# Tuning a minibinder against a bacterial recombinase

The target is a bacterial protein containing a resolvase/invertase-type recombinase catalytic domain. The site is mostly helical, with an adjoining loop, and mixes nonpolar, polar and charged side chains.

Target sequence: MTSYVAYARVSTAKQGRSGLGLEAQQAAIAAYVKAGDTLLAPTYVEVESGKRTDRPELANALRHAKLTGATLLVAKLDRLSRNVRFLLTLLESGVDVAFCDLPQVSGAMGRFMLTQMAAVAELEAGLISERTKAALAAAKERGAVLGGFRGVKVDPAQGLAERQRRAEDFAGRVRQEVESLKAQGATSLRDIATKLNERGIKTRRGGEWSAVQVSRVMAE

Starting 85-residue minibinder: MSTLESALVRSVEYVRVAGEQLRATRDPAERRRIAEESIDKQAAAFREVQKLHPEFPPEAPATVRRVLSEMYSFILAFAARMDAQ

Predicted complex (target, then binder):
């Protein structure tokens, strides 16, 4: 009884034969999702190009997974296993992650694998930073700042403060999802409520969205 | 702290130490030794976690080791190119 939000990638190269095509990735996703489990719509598809460094579709998929308690299903890890930013984004999200092209164990194994991959990928970034260190020494005269991977997370323990923070996080995520739906052309509160329900997103109490509830969460 | 969390913290520390050691030498043979030692320690930490997770597939330790070996091989080749240029 696991719900999945799927994430796939395509290249902008029209003649490219490298990697899996979208159809092959969709087939891998479908094969991974067993009877009794749920694949939530939509499948998020990132268009990768040499000009973009952000992953807006990954952010959308992670938000959807958080709103539904779903596991993020990555169709193909491939060269993303060397992408520190991608790995840190997954790890910091707190979303359970599974991969069609890795052993089918989520939770503890997935977290172990991501943590090791992120640590080794940061090691590569550290080697790159020796060159960046020289460039930063020149730019240091101008006050440039560079970030990196950090942190061992500590269980916060105190349930009341955690519950209040979760309530605010949920509403913020719903508002971001509503803004995304508006950007995709949804214009009425009823339309938005229908689309939230189609995506399996429940209200804080676990019910279906109505126009009134959408209006209320947006006014908060 | 859970056994998983403890193994994660130790494994990240193994990688951090390997990074310091790799930066301290340009000798390819020494770099290979450092990488292999780190891989061995990370794999051992995984096997401790696996003992508590019988649901892991039986090929999981081999998968972990293969992925780590591929990543370290890439890092070593990258370091050699930077040093030779």
């Amino acid at each position: 009884m696991t719900s999945y939000v799927a994430y796939a990638r395509v290249s902008t190269a029209k003649q490219g034969r490298s990697g899996l095509g979208l159809e092959a990735q969709q087939a891998a996703i479908a094969a991974y999702v067993k009877a009794g489990d749920t694949l939530l719509a939509p499948t998020y598809v990132e268009v990768e190009s040499g000009k973009r460094t952000d992953r807006p579709e990954l952010a959308n998929a992670l938000r959807h997974a958080k709103l539904t308690g779903a596991t993020l299903l990555v169709a193909k890890l491939d060269r993303l296993s060397r992408n520190v930013r991608f790995l840190l984004t997954l790890l910091e999200s707190g979303v359970d992650v599974a991969f069609c092209d890795l052993p089918q164990v989520s939770g503890a194994m997935g977290r172990f694998m991501l943590t090791q991959m992120a640590a080794v990928a940061e090691l590569e970034a550290g080697l790159i930073s020796e060159r960046t260190k020289a460039a930063l020494a020149a730019a240091k005269e101008r006050g440039a700042v560079l970030g990196g991977f950090r942190g061992v997370k500590v269980d916060p323990a105190q349930g009341l403060a955690e519950r209040q923070r979760r309530a605010e996080d949920f509403a913020g995520r719903v508002r971001q999802e509503v803004e995304s739906l508006k950007a995709q052309g949804a214009t009425s509160l009823r339309d938005i409520a229908t689309k939230l329900n189609e995506r399996g997103i429940k209200t804080r109490r676990g019910g279906e969205w109505s126009a009134v509830q959408v209006s209320r969460v947006m006014a908060e | 702290m859970s056994t998983l969390e403890s193994a994660l913290v130790r494994s990240v520390e193994y990688v951090r130490v390997a990074g310091e050691q790799l930066r301290a030498t340009r000798d390819p043979a020494e770099r290979r030794r450092i990488a292999e030692e780190s891989i061995d320690k990370q794999a051992a930490a995984f096997r401790e976690v696996q003992k508590l997770h019988p649901e892991f597939p039986p090929e999981a330790p081999a998968t972990v080791r293969r992925v780590l070996s591929e990543m370290y091989s890439f890092i070593l080749a990258f370091a050699a190119r930077m040093d030779a240029q």

All structures and binding effects here come from computational prediction, not laboratory measurement. Each trial mutates the parent, the best binder so far.

## Trial 1

Q: Binder Ser11 grazes target Phe112 and Gln116, and binder Leu68 grazes Gln116 and Val120. Does Ser11Ala+Leu68His bind better or worse than the parent?

A: Far worse, by prediction, with no reliable bound pose. Polar histidine may fit poorly beside target Val120, though losing the serine hydroxyl could also matter.

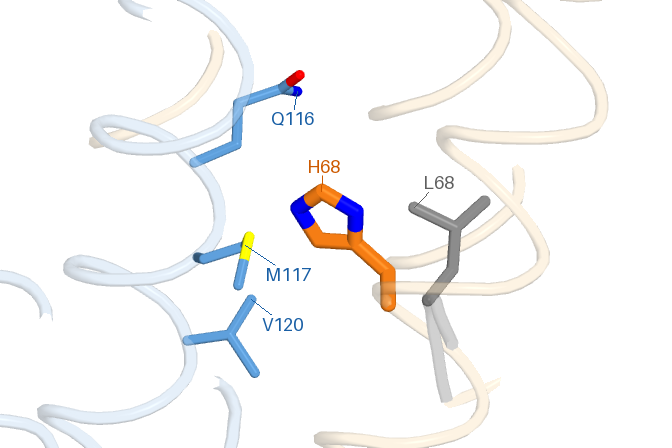
Leu68His (old side chain gray, new orange) with target Gln116, Met117 and Val120 (blue). These views use one predicted model apiece and draw its polar contacts as dashes; some don't hold up in repeat predictions, and the text doesn't count them.

## Trial 2

Q: Binder His53 brushes target Ala108, while binder Ile75 rests against Val120, Leu123 and Glu124. Would His53Ile+Ile75Gln be a gain or a loss?

A: A predicted loss, and no convincing complex emerges. One possible cause is glutamine's polar amide facing a largely nonpolar patch.

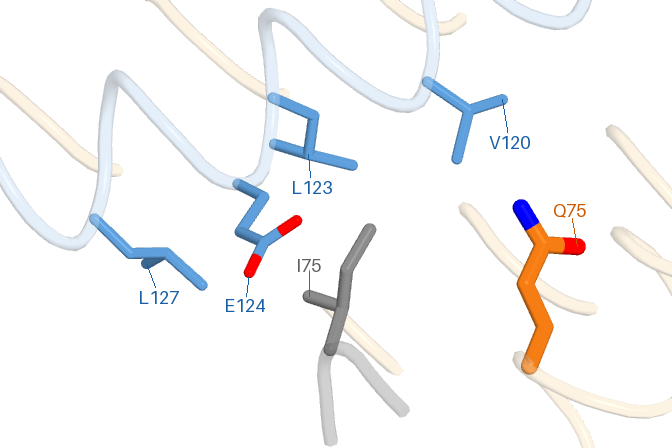
Ile75Gln, overlaid on the parent's pose, with target Val120, Leu123 and Glu124.

## Trial 3

Q: Binder Val67 lies against target Met113 and Met117, and its neighbor Leu68 skims Gln116 and Val120. Is Val67Arg+Leu68Ser a gain, loss or wash?

A: A large computed loss, leaving the binder's placement uncertain. Charged and polar side chains probably suit this methionine-rich surface badly.

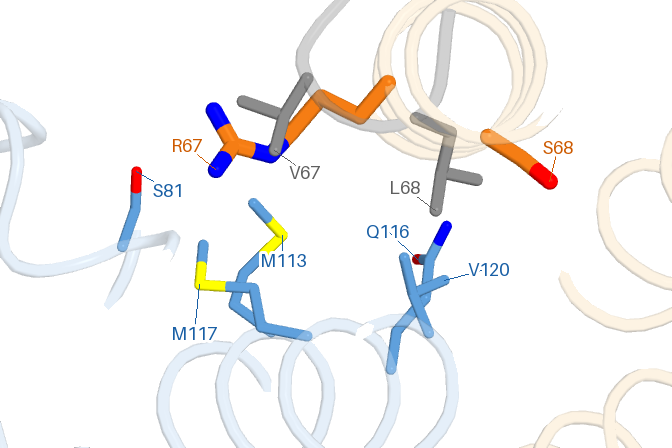
Val67Arg+Leu68Ser with target Met113, Gln116, Met117 and Val120.

## Trial 4

Q: Binder Leu22 and Ala45 lightly touch target Leu123 and Phe112, respectively. What happens to binding with Leu22Pro+Ala45Ser?

A: It is expected to fall, and the pose is unresolved. Such light contacts explain little, but proline may distort the binder's first helix.

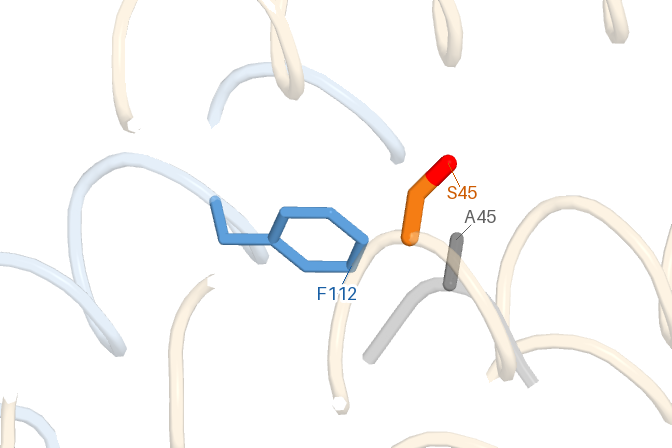
Ala45Ser with target Phe112.

## Trial 5

Q: Binder Arg23 skims target Leu123, Gly126, Leu127 and Glu130, and binder Val64 presses on Met113. True or false: Arg23Lys+Val64Ile would outperform the parent?

A: False, they roughly tie in prediction, so the parent stays. Lys23 makes no lasting contact, while Ile64 still meets target Met113. Both mutations conserve side-chain chemistry, which may explain the tie.

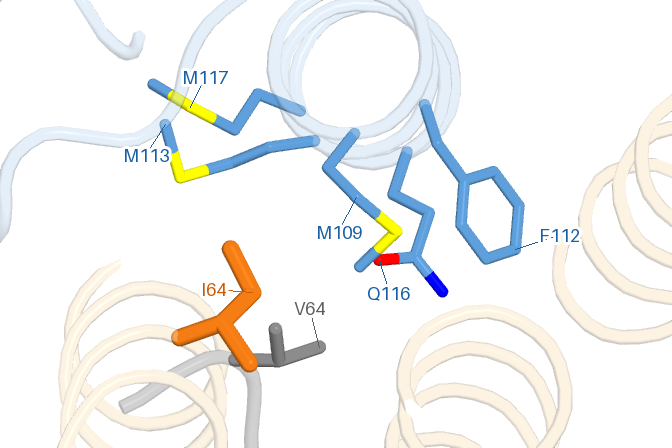
Val64Ile with target Met109, Met113 and Met117.

## Trial 6

Q: Binder Gln42 hydrogen-bonds to target Gln116, and binder Thr63 just reaches Leu102. Does Gln42His+Thr63Leu strengthen, weaken or preserve binding?

A: It weakens modelled binding and yields no dependable pose. Histidine's ring may be unable to reproduce glutamine's hydrogen-bond geometry, although neither mutation is tested alone.

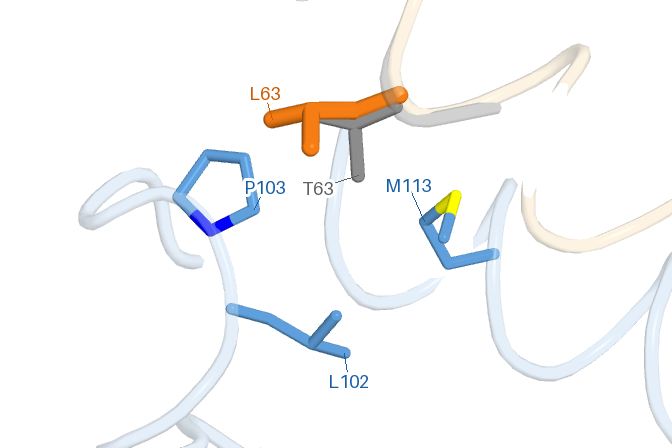
Thr63Leu, overlaid on the parent's pose, with target Leu102, Pro103 and Met113.

## Trial 7

Q: Binder Ala45 grazes target Phe112, and binder Phe74 leans on Arg82 and Glu124. Does Ala45Arg+Phe74Asn bind better or worse?

A: Worse, as computed, with no clear docking position. Asparagine probably covers less of those long target side chains than a ring does, and the new arginine may crowd Phe112.

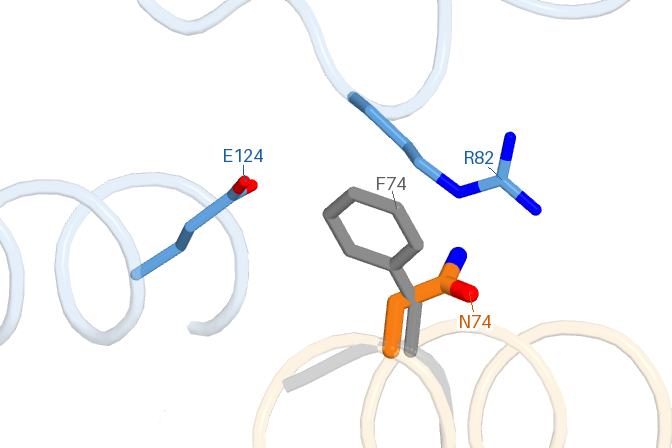
Phe74Asn, overlaid on the parent's pose, with target Arg82 and Glu124.

## Trial 8

Q: Binder Val15 nestles against target Ala119, Val120 and Leu123, while binder Phe74 meets Arg82 and Glu124. Would Val15Leu+Phe74Leu be a gain or a loss?

A: A predicted loss, without a trustworthy pose. Both positions stay hydrophobic, suggesting that shape matters: leucine may be too bulky at 15 or a poor substitute for the ring at 74.

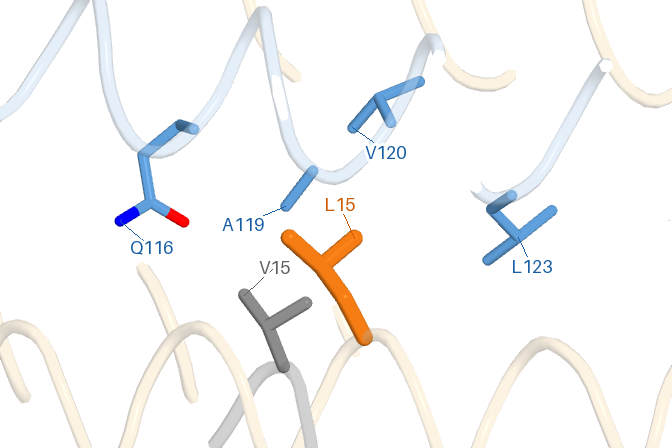
Val15Leu with target Ala119, Val120 and Leu123.

## Trial 9

Q: Phe56, in a binder loop, sits against target Ala108 and Met109. Is Phe56Thr a gain, loss or wash?

A: A large predicted gain, making this variant the parent. Thr56 only brushes target Gln104 and Met109, but binder Phe46 now reaches Val105. Target Gln116 trades its bond to the binder's Gln42 side chain for hydrogen bonds with Ser11 and the Gln42 backbone. Removing the bulky ring may let the helices settle better.

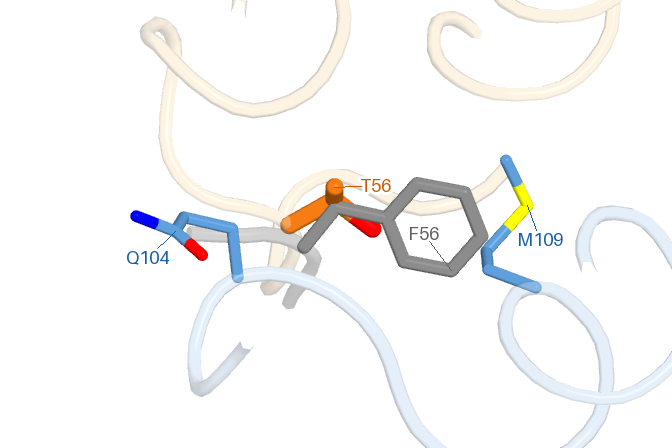
Phe56Thr, with the old binder overlaid on the new pose, beside target Gln104 and Met109.

## Trial 10

Q: Binder Val9 has no consistent target contact, whereas binder Tyr72 covers target Val120 and Leu123. What happens to binding with Val9Leu+Tyr72Gly?

A: It is predicted to drop sharply, and no reliable complex forms. Glycine removes the aromatic packing and may also loosen the binder's third helix.

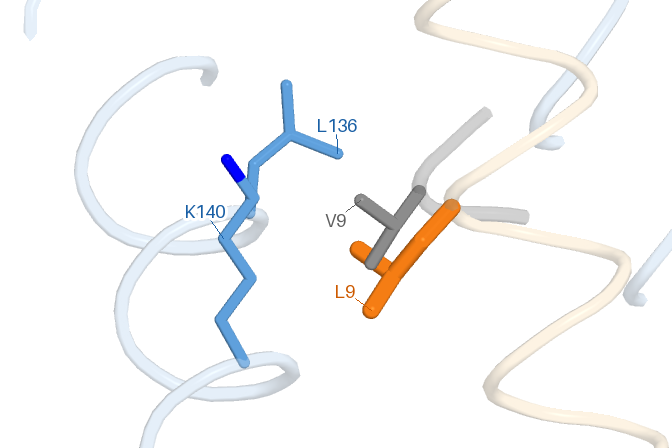
Val9Leu with target Leu136 and Lys140.

## Trial 11

Q: Binder His53 now rests on target Met109, and binder Ile75 on Leu123. True or false: His53Leu+Ile75Phe would outperform the parent?

A: False, it falls far behind in prediction, with its placement unclear. Phenylalanine may be too large here. As in trial 2, however, both positions change, so losing His53 could explain either result.

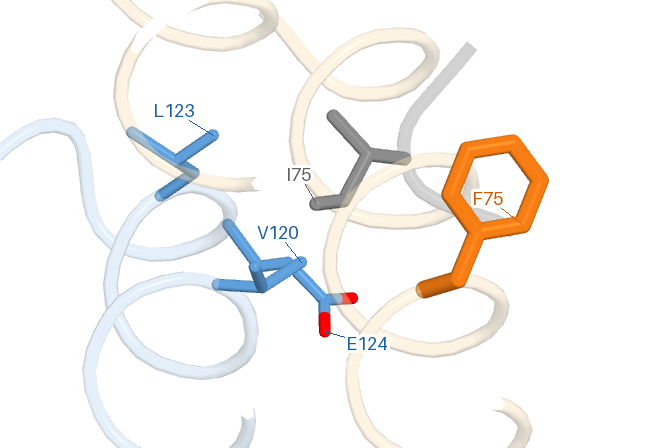
Ile75Phe, overlaid on the parent's pose, with target Val120, Leu123 and Glu124.

## Trial 12

Q: Binder Ala45 just reaches target Phe112, and binder Phe78 now lacks a steady partner. Does Ala45Tyr+Phe78Tyr strengthen, weaken or preserve binding?

A: It strengthens predicted binding, and both mutations carry forward. Tyr45 lies against target Phe112, while Tyr78 grazes Glu124. Binder Leu68 gains contact with Met117, and binder Gln42 regains its side-chain bond to Gln116 as Ser11 loses its own. Added aromatic packing may help, but either tyrosine could be responsible.

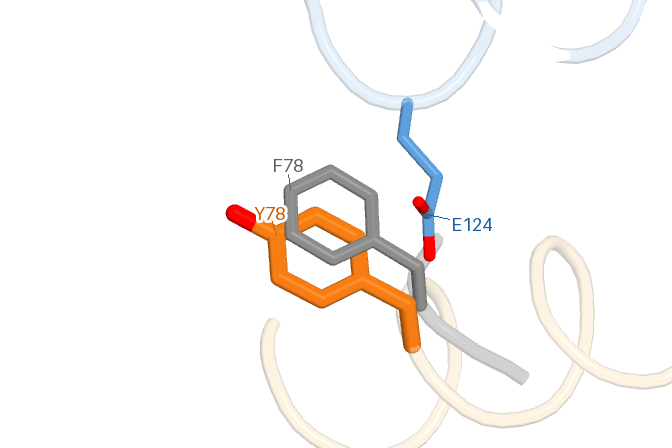
Phe78Tyr with target Glu124.

## Trial 13

Q: Binder Phe46 fits against target Val105, Met109 and Phe112, and binder Gln50 brushes Met109. Does Phe46Ser+Gln50Met bind better or worse?

A: Far worse, as modelled. Ser46 keeps target Met109 and Phe112 but loses Val105, and Met50 only skims Met109. Binder Leu4 and Ala7 also lose Phe112. Small, polar serine probably leaves this hydrophobic cluster underfilled.

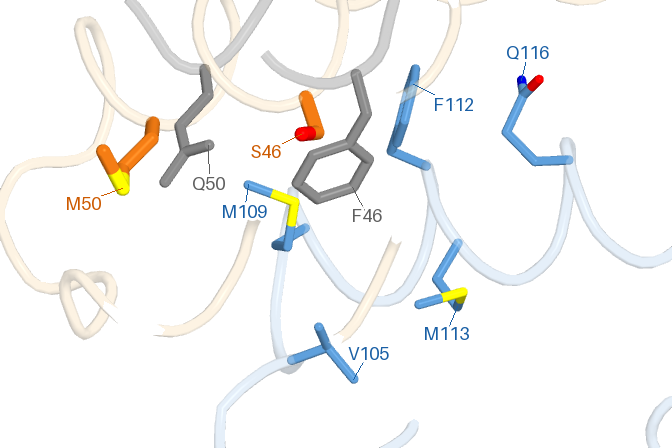
Phe46Ser+Gln50Met with target Val105, Met109 and Phe112.

## Trial 14

Q: Binder Arg23 now hydrogen-bonds to the backbone of target Gly126, and binder Val64 contacts Met113. Would Arg23Gln+Val64Lys be a gain or a loss?

A: A large predicted loss, with no settled pose. Trial 5 tolerates conservative mutations at both positions, so burying a charge at 64 or removing one at 23 may be the cost.

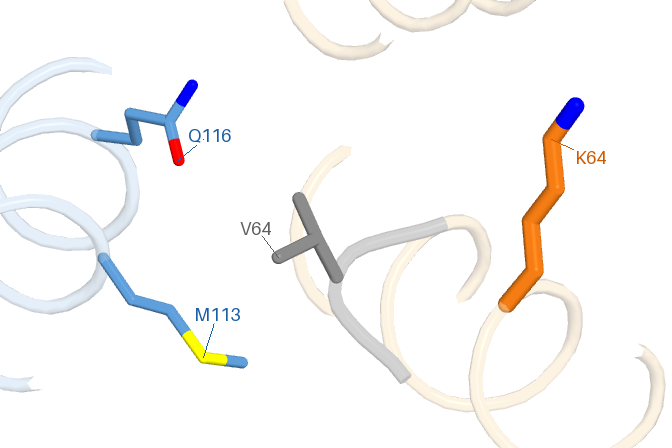
Val64Lys, overlaid on the parent's pose, with target Met113 and Gln116.

## Trial 15

Q: Binder Leu8 lies against target Phe112, Thr115 and Leu136, while binder Ala79 makes no lasting contact. What happens to binding with Leu8Lys+Ala79Leu?

A: It is expected to rise, and both mutations are kept. Lys8 retains target Phe112 and Thr115, presumably through its hydrocarbon stem, and Leu79 reaches Leu127. Binder Arg23 gains a salt bridge with target Glu130, although binder Tyr45 and Thr56 lose packing. The added contacts toward this end of the site may outweigh those losses.

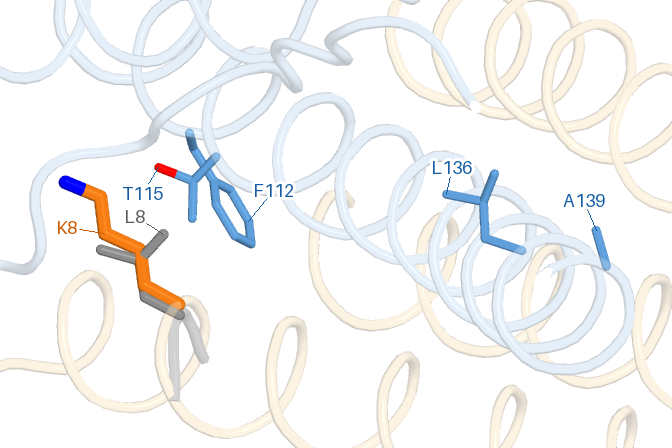
Leu8Lys with target Phe112, Thr115 and Leu136.

## What this target wants

The best design comes from trial 15 and carries Leu8Lys+Ala45Tyr+Phe56Thr+Phe78Tyr+Ala79Leu. It ranks far above the start in prediction, with a confidently modelled interface.

Final sequence: MSTLESAKVRSVEYVRVAGEQLRATRDPAERRRIAEESIDKQAAYFREVQKLHPETPPEAPATVRRVLSEMYSFILAYLARMDAQ

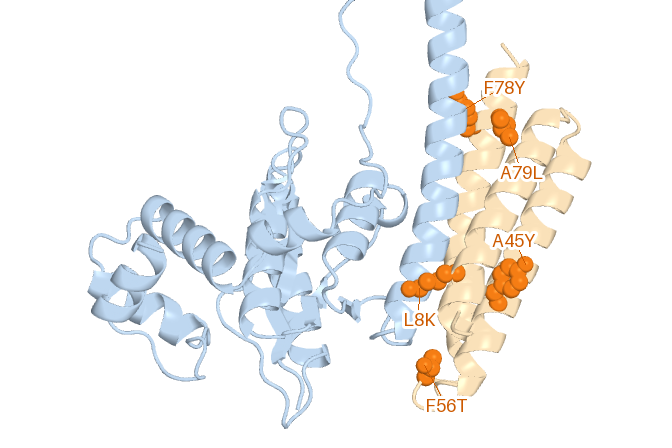
The final complex, with the target pale blue, the binder pale orange and side chains differing from the start as orange spheres.

The predictions favor a closely fitted nonpolar face along the target helix. Binder Phe46 covers target Val105, Met109 and Phe112; binder Val64, Val67, Leu68 and Met71 line Met113 and Met117; and binder Val15, Tyr72 and Ile75 surround Val120 and Leu123. Farther along, binder Phe74 meets target Arg82, while Tyr78 and Leu79 share target Leu127.

Polar partners complete the modelled fit: binder Gln42 and Thr63 hydrogen-bond to target Gln116 and Gln104, and binder Arg23 and Asp83 form salt bridges with Glu130 and Arg131.

At binder position 56, the predictions prefer small threonine to phenylalanine, the only mutation tested alone. Less certainly, the paired mutations argue against charged or polar replacements at 64, 67, 68 and 75, removing the rings at 46, 72 and 74, extra bulk at 15 and 75, and proline or glycine within the helices.